# Substitutions in a minibinder against a YCII-related protein

The target is a YCII-related domain-containing protein from the Terrabacteria group; the sequence here may be a single domain of it.

Target sequence: MKYVLVFYGGGMPDTPAAQARVLKQWSRWYENLGKAVVDGGLPFSGRVNKIRDDGTSAKGPIGQRATGYAILDAQDLDKATRMARGCPILKSGGSIAVYETASMM

Starting minibinder, 87 residues: GAEELVEELAELNSAGDMMGVWRLLARIDSPEILRQIVKLMRLGAREARETGSPKMEKVKSLLSFVAFMFFGPVSDEQIEEQARISE

In silico complex, binder last:
Amino acid sequence: MKYVLVFYGGGMPDTPAAQARVLKQWSRWYENLGKAVVDGGLPFSGRVNKIRDDGTSAKGPIGQRATGYAILDAQDLDKATRMARGCPILKSGGSIAVYETASMM
Amino acid sequence: GAEELVEELAELNSAGDMMGVWRLLARIDSPEILRQIVKLMRLGAREARETGSPKMEKVKSLLSFVAFMFFGPVSDEQIEEQARISE
């Protein structure tokens, strides 16, 4: 089944050495997941609109601003959550929402 | 060396091969080479902005992807400041 990870937070370290360390941590996480990565994801630009139930829109997120996404293939939600716990963003004070997609018949 | 690796990473990124970028980076065990790659990406992004070099535009795109993915939105000013610090 597919699981959508939505990332929140993170930040850019100041030095090339710190940036290289973070880059390596992320590359190792993706490598360890291997074929389970359906879509390695993209960062969000920071621009987001919301559309209300009356059809009007406004700038800004619904809730906390997300910073990126990824899509994993996993057997169940517990497995997807264990995979997400390895993500380096958690060490940088970020957080992850793990959404189970509905199965289509 | 690091120069050839940055070129390969930039080509993989340009082709949309995101997993190729991560796999190549994961195989690099030397912290020194990884630091050089980060510095070269930052300098290449500065060169792209200053000269419009098509080769360096690919390097700037690679840096933007990596920075956006792990660090959140990064302005052109933030990229330039990081490139200046690397000099």
């Amino acid at each position: 089944m597919k699981y959508v990870l939505v990332f929140y937070g993170g930040g850019m370290p100041d030095t090339p050495a710190a940036q290289a360390r973070v880059l390596k941590q992320w590359s190792r996480w993706y490598e360890n997941l291997g074929k389970a990565v359906v879509d390695g994801g993209l960062p969000f630009s920071g621009r987001v609109n919301k559309i209300r139930d009356d059809g009007t829109s406004a700038k800004g997120p619904i809730g906390q601003r997300a910073t990126g996404y990824a899509i994993l293939d996993a057997q169940d939600l517990d497995k997807a959550t264990r995979m997400a716990r390895g993500c380096p963003i958690l060490k940088s004070g970020g957080s992850i929402a793990v959404y189970e997609t509905a199965s289509m018949m | 060396g690091a120069e050839e690796l940055v070129e390969e990473l930039a080509e993989l990124n340009s082709a949309g091969d995101m997993m190729g970028v991560w796999r190549l980076l994961a195989r690099i065990d030397s912290p020194e080479i990884l630091r050089q790659i980060v510095k070269l990406m930052r300098l290449g992004a500065r060169e792209a902005r200053e000269t419009g070099s098509p080769k360096m535009e690919k390097v700037k795109s690679l840096l933007s992807f990596v920075a956006f993915m792990f660090f959140g939105p990064v302005s052109d000013e933030q990229i330039e400041e990081q490139a200046r610090i690397s000099e």

The site follows the target helix that carries Pro16 through Glu31 and takes in the loops on either side, around Met12 and Pro43. All structures and outcomes here are computed predictions, and none has been measured. Each step is compared with the baseline, the best design up to that point.

## Step 1: M69F and P73L

Binder Met69, in helix 4, grazes target Phe7, Trp26, Tyr30, Gly40 and Tyr69, while binder Pro73, in the following loop, brushes target Phe44 and Gly46. M69F and P73L are evaluated together, and the predicted effect on binding is unfavorable, so neither is kept. The variant has no reliable bound pose, and the two effects cannot be separated.

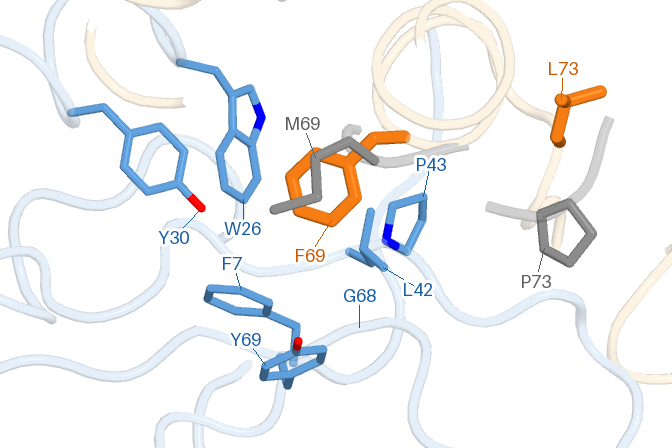
M69F and P73L near target Phe7, Trp26, Tyr30 and Pro43, with old side chains gray, new ones orange and target residues blue. Dashes in these pictures mark polar contacts in a single prediction; some don't hold up in repeat predictions, and the text doesn't count them.

## Step 2: M69K

M69K puts a positive charge where binder Met69 skims the target's aromatic rings. Swapped into the baseline, it is predicted to impair binding and is dropped. No dependable pose emerges, but taking lysine out of water in such nonpolar surroundings is probably costly.

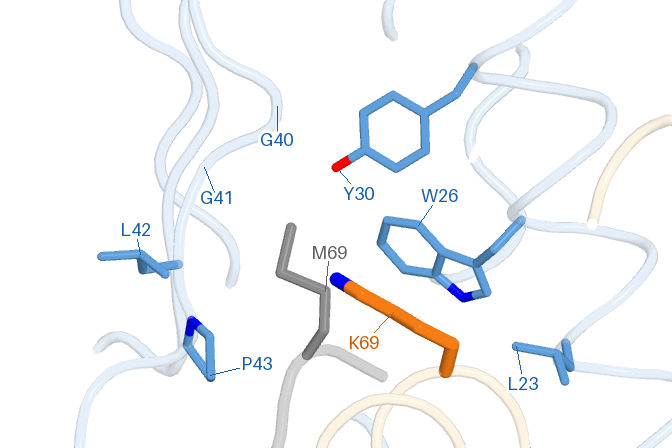
M69K, overlaid on the baseline pose, with target Trp26, Tyr30 and Leu42.

## Step 3: A26S

Binder Ala26, in helix 2, rests against target Ser27 and Glu31 and has a backbone hydrogen bond to target Lys24. Following A26S, the modelled complex shows essentially unchanged binding, and alanine stays. Serine makes the same contacts, its hydroxyl apparently adding nothing.

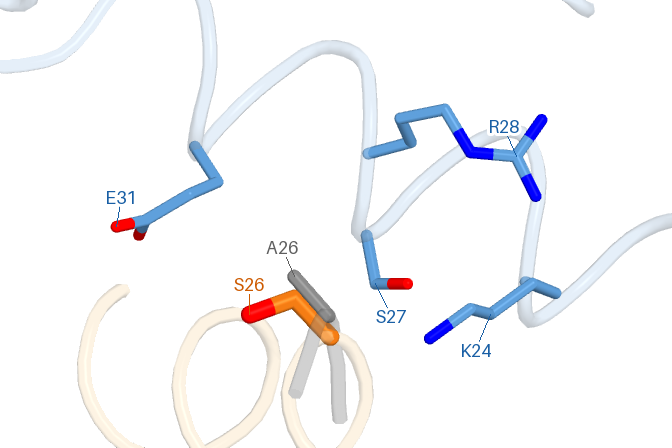
A26S with target Lys24, Ser27, Arg28 and Glu31.

## Step 4: F68G

Binder Phe68, in helix 4, leans on target Pro43. In silico, F68G should raise affinity, and it enters the baseline.

Glycine only grazes target Pro43 and Thr67, but binder Phe65 now meets target Leu42 and Pro43, and binder Pro73 settles against target Gly46. The ring may have been holding its neighbors away from this target loop.

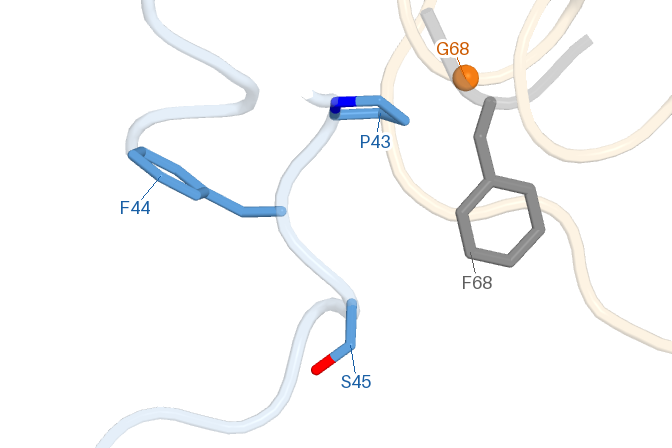
F68G with target Pro43, Phe44 and Ser45.

## Step 5: W22I

Binder Trp22, in helix 2, lies across target Leu23, Trp26, Ser27 and Tyr30. W22I appears to impair predicted binding severely and is rejected. The variant cannot be placed with confidence; a small, branched side chain probably cannot cover the helical turns that the broad indole spans.

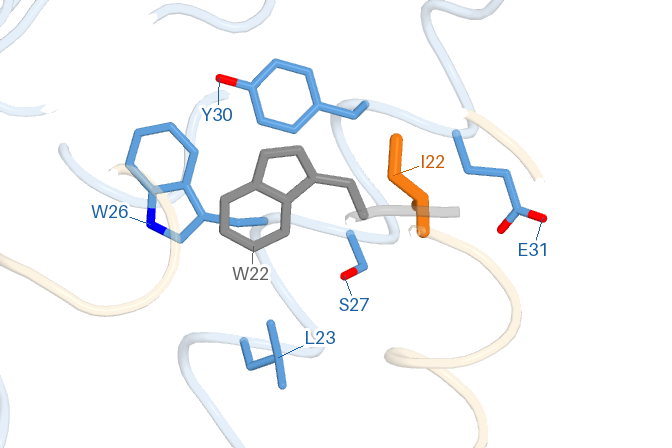
W22I with target Leu23, Trp26, Ser27 and Tyr30.

## Step 6: W22L and L34R

W22L replaces the same tryptophan, while L34R alters binder Leu34, which touches target Lys24 from helix 3. The computed call on this pair is strongly unfavorable, and the baseline stands.

There is no trustworthy pose to inspect. Losing the indole is a likely cause, given step 5, though arginine beside target Lys24 could add repulsion, and neither substitution is isolated.

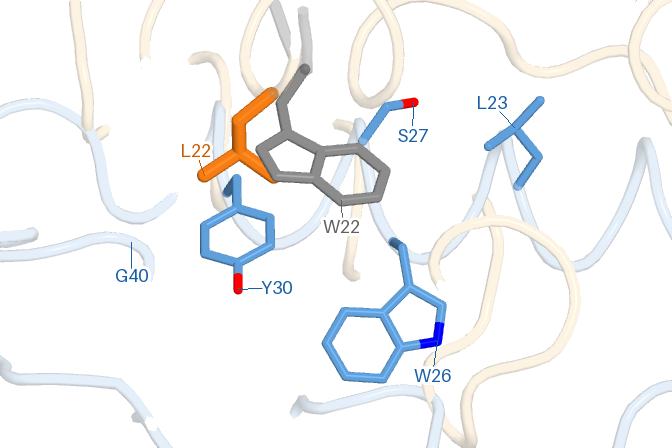
W22L, overlaid on the baseline pose, with target Leu23, Trp26 and Tyr30.

## Step 7: R42W

Binder Arg42, in helix 3, contacts target Pro16 and hydrogen-bonds to target Gln19. Introduced into the baseline, R42W greatly boosts predicted binding and is carried forward.

Tryptophan keeps a hydrogen bond to target Gln19 and lies against target Met12. Elsewhere, binder Phe70 gains a backbone-to-backbone hydrogen bond with target Gly10, binder Gln82 bonds to the backbone of target Asp14, and binder Ile85 reaches target Pro16. The indole probably suits this spot by combining a hydrogen-bond donor with a wide nonpolar face.

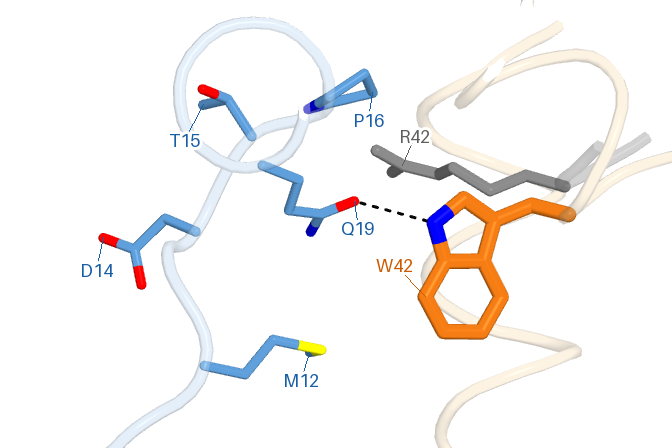
R42W with target Met12, Asp14, Pro16 and Gln19.

## Step 8: I85L

Binder Ile85, in helix 5, sits against target Pro16. After I85L, the complex shows about the same computed binding, so isoleucine remains. Leucine gives up the proline and merely brushes target Asp14, suggesting that this contact contributes little.

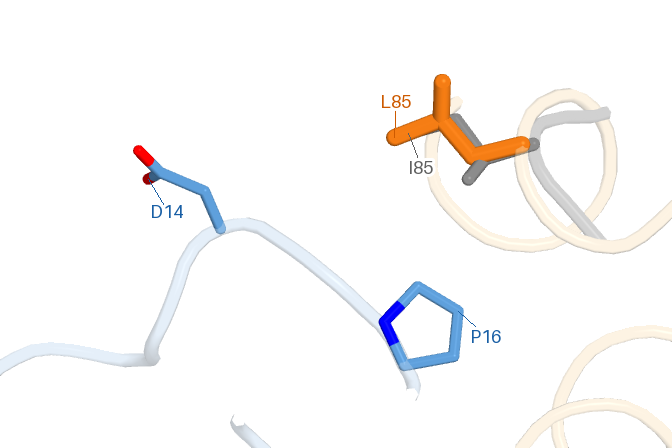
I85L with target Asp14 and Pro16.

## Step 9: R35E and F70P

Binder Arg35, in helix 3, touches target Pro16 and Ala17. Binder Phe70, in a loop, contacts target Val22, Leu23 and Trp26 and bonds to the backbone of target Gly10. By computation, R35E with F70P should raise affinity, and both join the baseline.

Binder Glu35 keeps arginine's partners, while Pro70 retains target Val22 and Trp26 but loses Leu23 and the Gly10 bond. Binder Met69 gains target Gly41, and binder Phe71 trades target Gly11 for Gln19 and Val22. Binder Trp22 and Leu25 both leave target Leu23.

Proline may stiffen the loop in a useful shape, and glutamate may suit the partial positive charge at the start of the target helix. Neither can be credited alone.

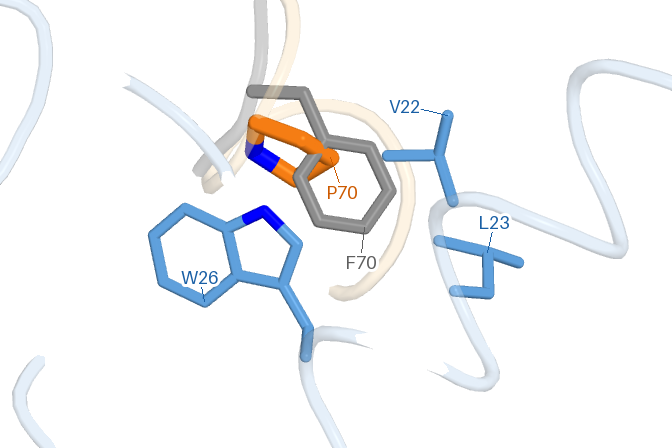
F70P with target Val22, Leu23 and Trp26.

## Step 10: G20A and R27K

In binder helix 2, Gly20 has no lasting contact with the target, and Arg27 only skims target Lys24. G20A and R27K appear to have no appreciable effect on predicted binding and are not adopted. The new residues are just as peripheral, which likely explains the result.

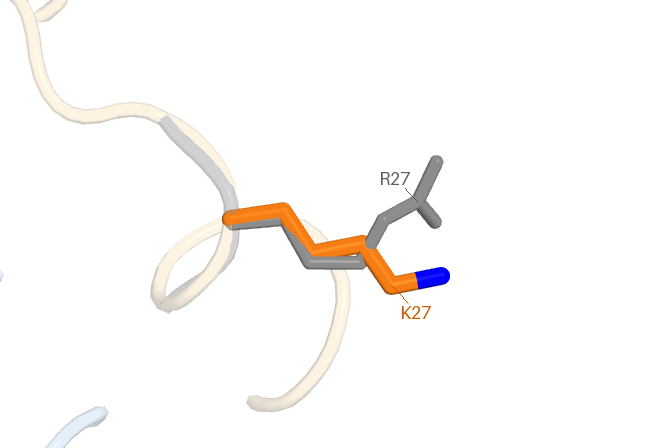
R27K, with no target residue near enough to be drawn.

## Step 11: M69E

Binder Met69 now nestles among target Phe7, Trp26, Gly41, Leu42 and Pro43. M69E is assessed for its effect on binding, and the prediction is unfavorable, so methionine stays.

Glutamate keeps these partners except Gly41, adding a hydrogen bond to target Tyr30 and a backbone hydrogen bond to target Thr67. Binder Phe71 gains target Gly11 and Leu23, while binder Pro70 loses target Val22. The new bonds probably cannot repay the cost of burying a charge, a reading that also fits lysine in step 2.

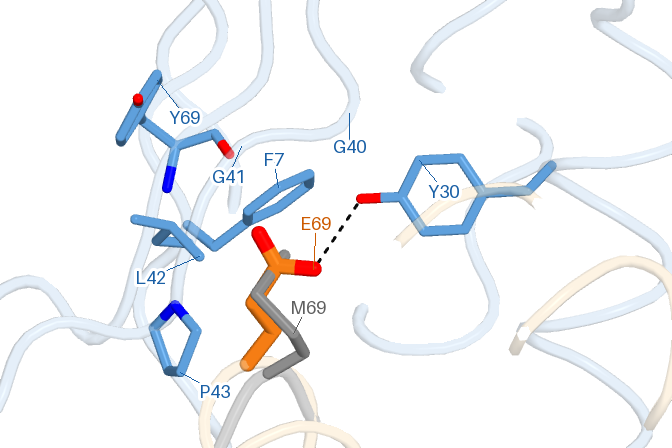
M69E with target Phe7, Tyr30, Leu42 and Pro43.

## Step 12: L34E

Binder Leu34 lies alongside target Lys24. Placed in the baseline, L34E does not noticeably alter predicted binding and is set aside. Glutamate keeps the contact and forms a salt bridge with the lysine, but binder Asp29 loses its own bridge to it. One ion pair seems simply to replace another.

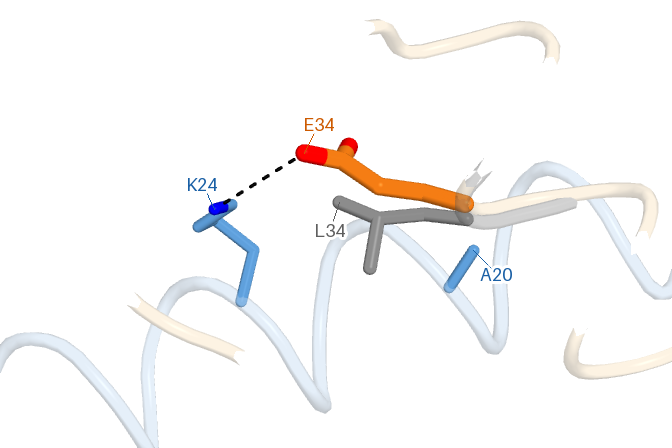
L34E with target Ala20 and Lys24.

## Step 13: V38M

Binder Val38, in helix 3, fits against target Pro16, Gln19 and Ala20. Following V38M, modelled binding is much the same, and valine is retained. Methionine loses target Ala20, while binder Trp42 packs closer to target Gln19 and binder Phe71 reaches target Leu23. These shifts may cancel out.

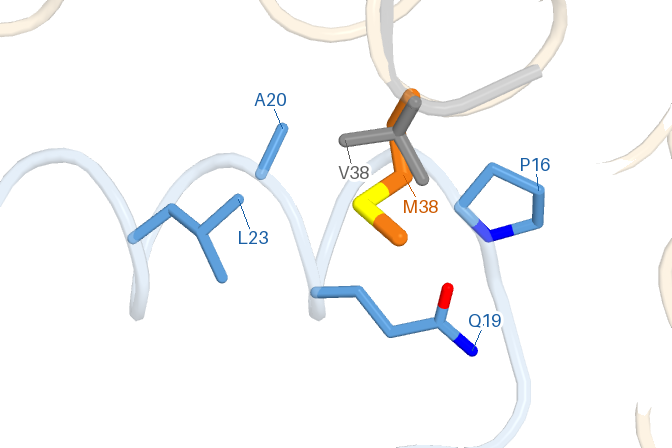
V38M with target Pro16, Gln19, Ala20 and Leu23.

## Step 14: A26K and Q78A

Binder Ala26 touches target Ser27 and has its backbone bond to target Lys24; binder Gln78, in helix 5, meets target Met12. In silico, A26K with Q78A should leave affinity about level, and neither is kept.

Binder Lys26 preserves alanine's contacts and reaches target Arg28 and Glu31, forming a salt bridge with the latter, but sits near the like charge of target Lys24. Binder Ala78 has no stable contact, and binder Leu25 loses its backbone bond to target Lys24. Gains and losses plausibly balance, though the separate effects are unknown.

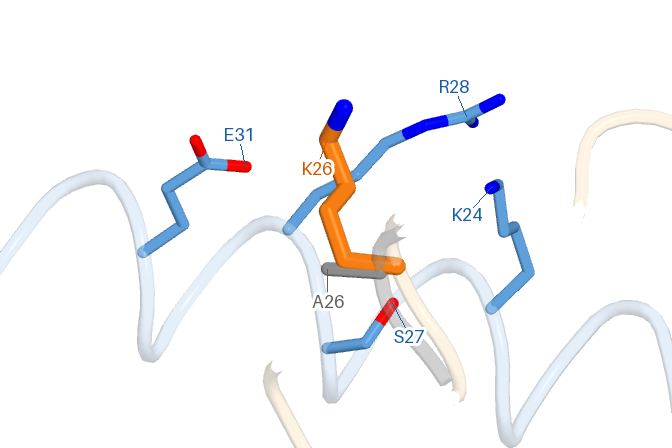
A26K with target Lys24, Ser27, Arg28 and Glu31.

## Step 15: L34V

L34V shortens binder Leu34, the neighbor of target Lys24. It appears to make little difference to computed binding, and leucine stays. Valine touches target Ala20 instead, binder Pro70 picks up target Leu23, and binder Asp29 loses its salt bridge to target Lys24. As in step 12, contacts seem to be exchanged without net benefit.

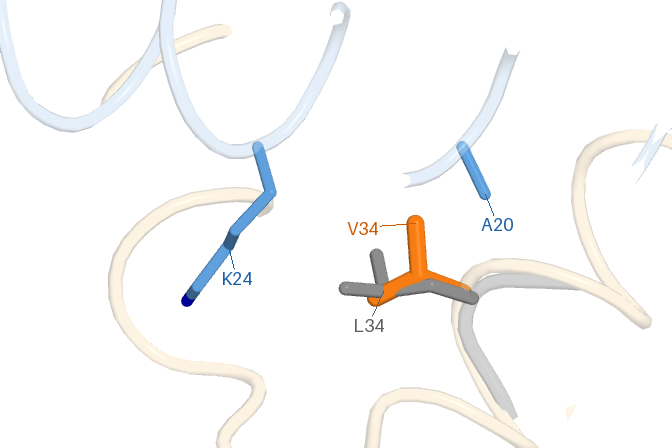
L34V with target Ala20 and Lys24.

## Step 16: V38A

V38A trims binder Val38 where it meets target Pro16, Gln19 and Ala20. The predicted effect on binding is neutral, and the baseline holds. Alanine keeps only target Pro16, which binder Glu35 now leaves, while binder Trp42 closes in on target Gln19. With methionine also tolerated, exact size seems unimportant here.

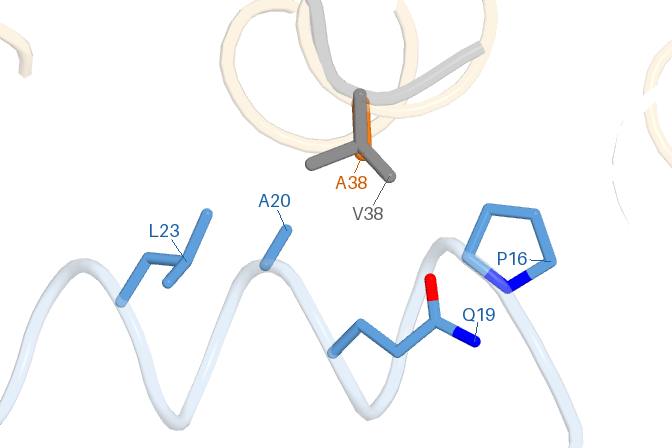
V38A with target Pro16, Gln19, Ala20 and Leu23.

## Step 17: K39R

Binder Lys39, in helix 3, rests on target Pro16. Swapped into the baseline, K39R leaves predicted binding essentially unaltered and is not retained. Arginine makes the same contact, presumably because either long, positive side chain serves.

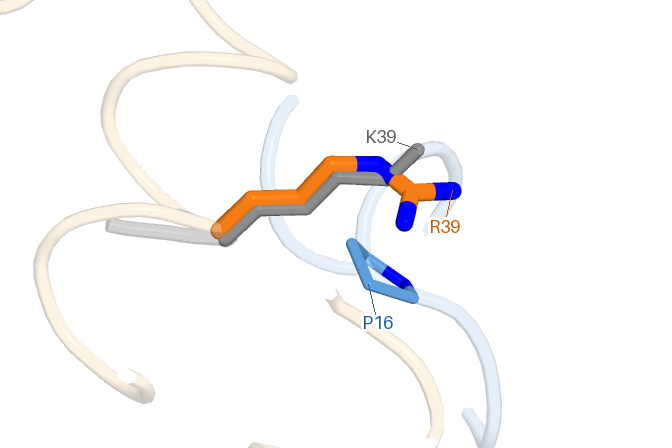
K39R with target Pro16.

## The design with R35E, R42W, F68G and F70P

The best design overall is the baseline set in step 9. It is predicted to bind far better than the starting minibinder, and its interface is modelled with confidence.

Final sequence: GAEELVEELAELNSAGDMMGVWRLLARIDSPEILEQIVKLMWLGAREARETGSPKMEKVKSLLSFVAGMPFGPVSDEQIEEQARISE

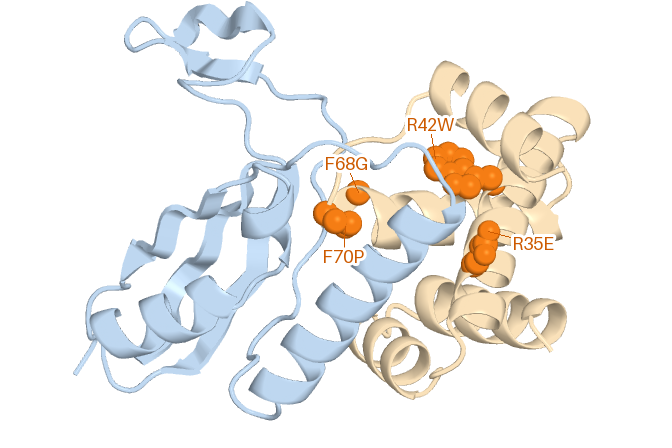
The whole final complex, with the target pale blue, the binder pale orange and side chains that differ from the start as orange spheres.

## What this target wants from a binder

The predictions favor tryptophan at binder positions 22 and 42. The first covers target Trp26, Ser27 and Tyr30, and the second combines contact with target Met12 and a hydrogen bond to target Gln19. At binder position 69 they favor flexible, uncharged methionine against the nonpolar patch of target Phe7, Trp26, Leu42 and Pro43.

Glycine is preferred to phenylalanine at binder position 68, apparently letting binder Phe65 and Pro73 reach the target loop from Leu42 to Gly46. Binder Glu35 and Pro70 are favored as a pair, with binder Phe71 lying across target Met12, Pro13, Gln19 and Val22.

Binder positions 20, 26, 27, 34, 38, 39, 78 and 85 accept some variation without predicted gain, even when a new salt bridge forms to target Lys24 or Glu31. In the binder, the predictions argue against shrinking Trp22 to an aliphatic residue, putting either charge at position 69, restoring the ring at position 68, and combining M69F with P73L.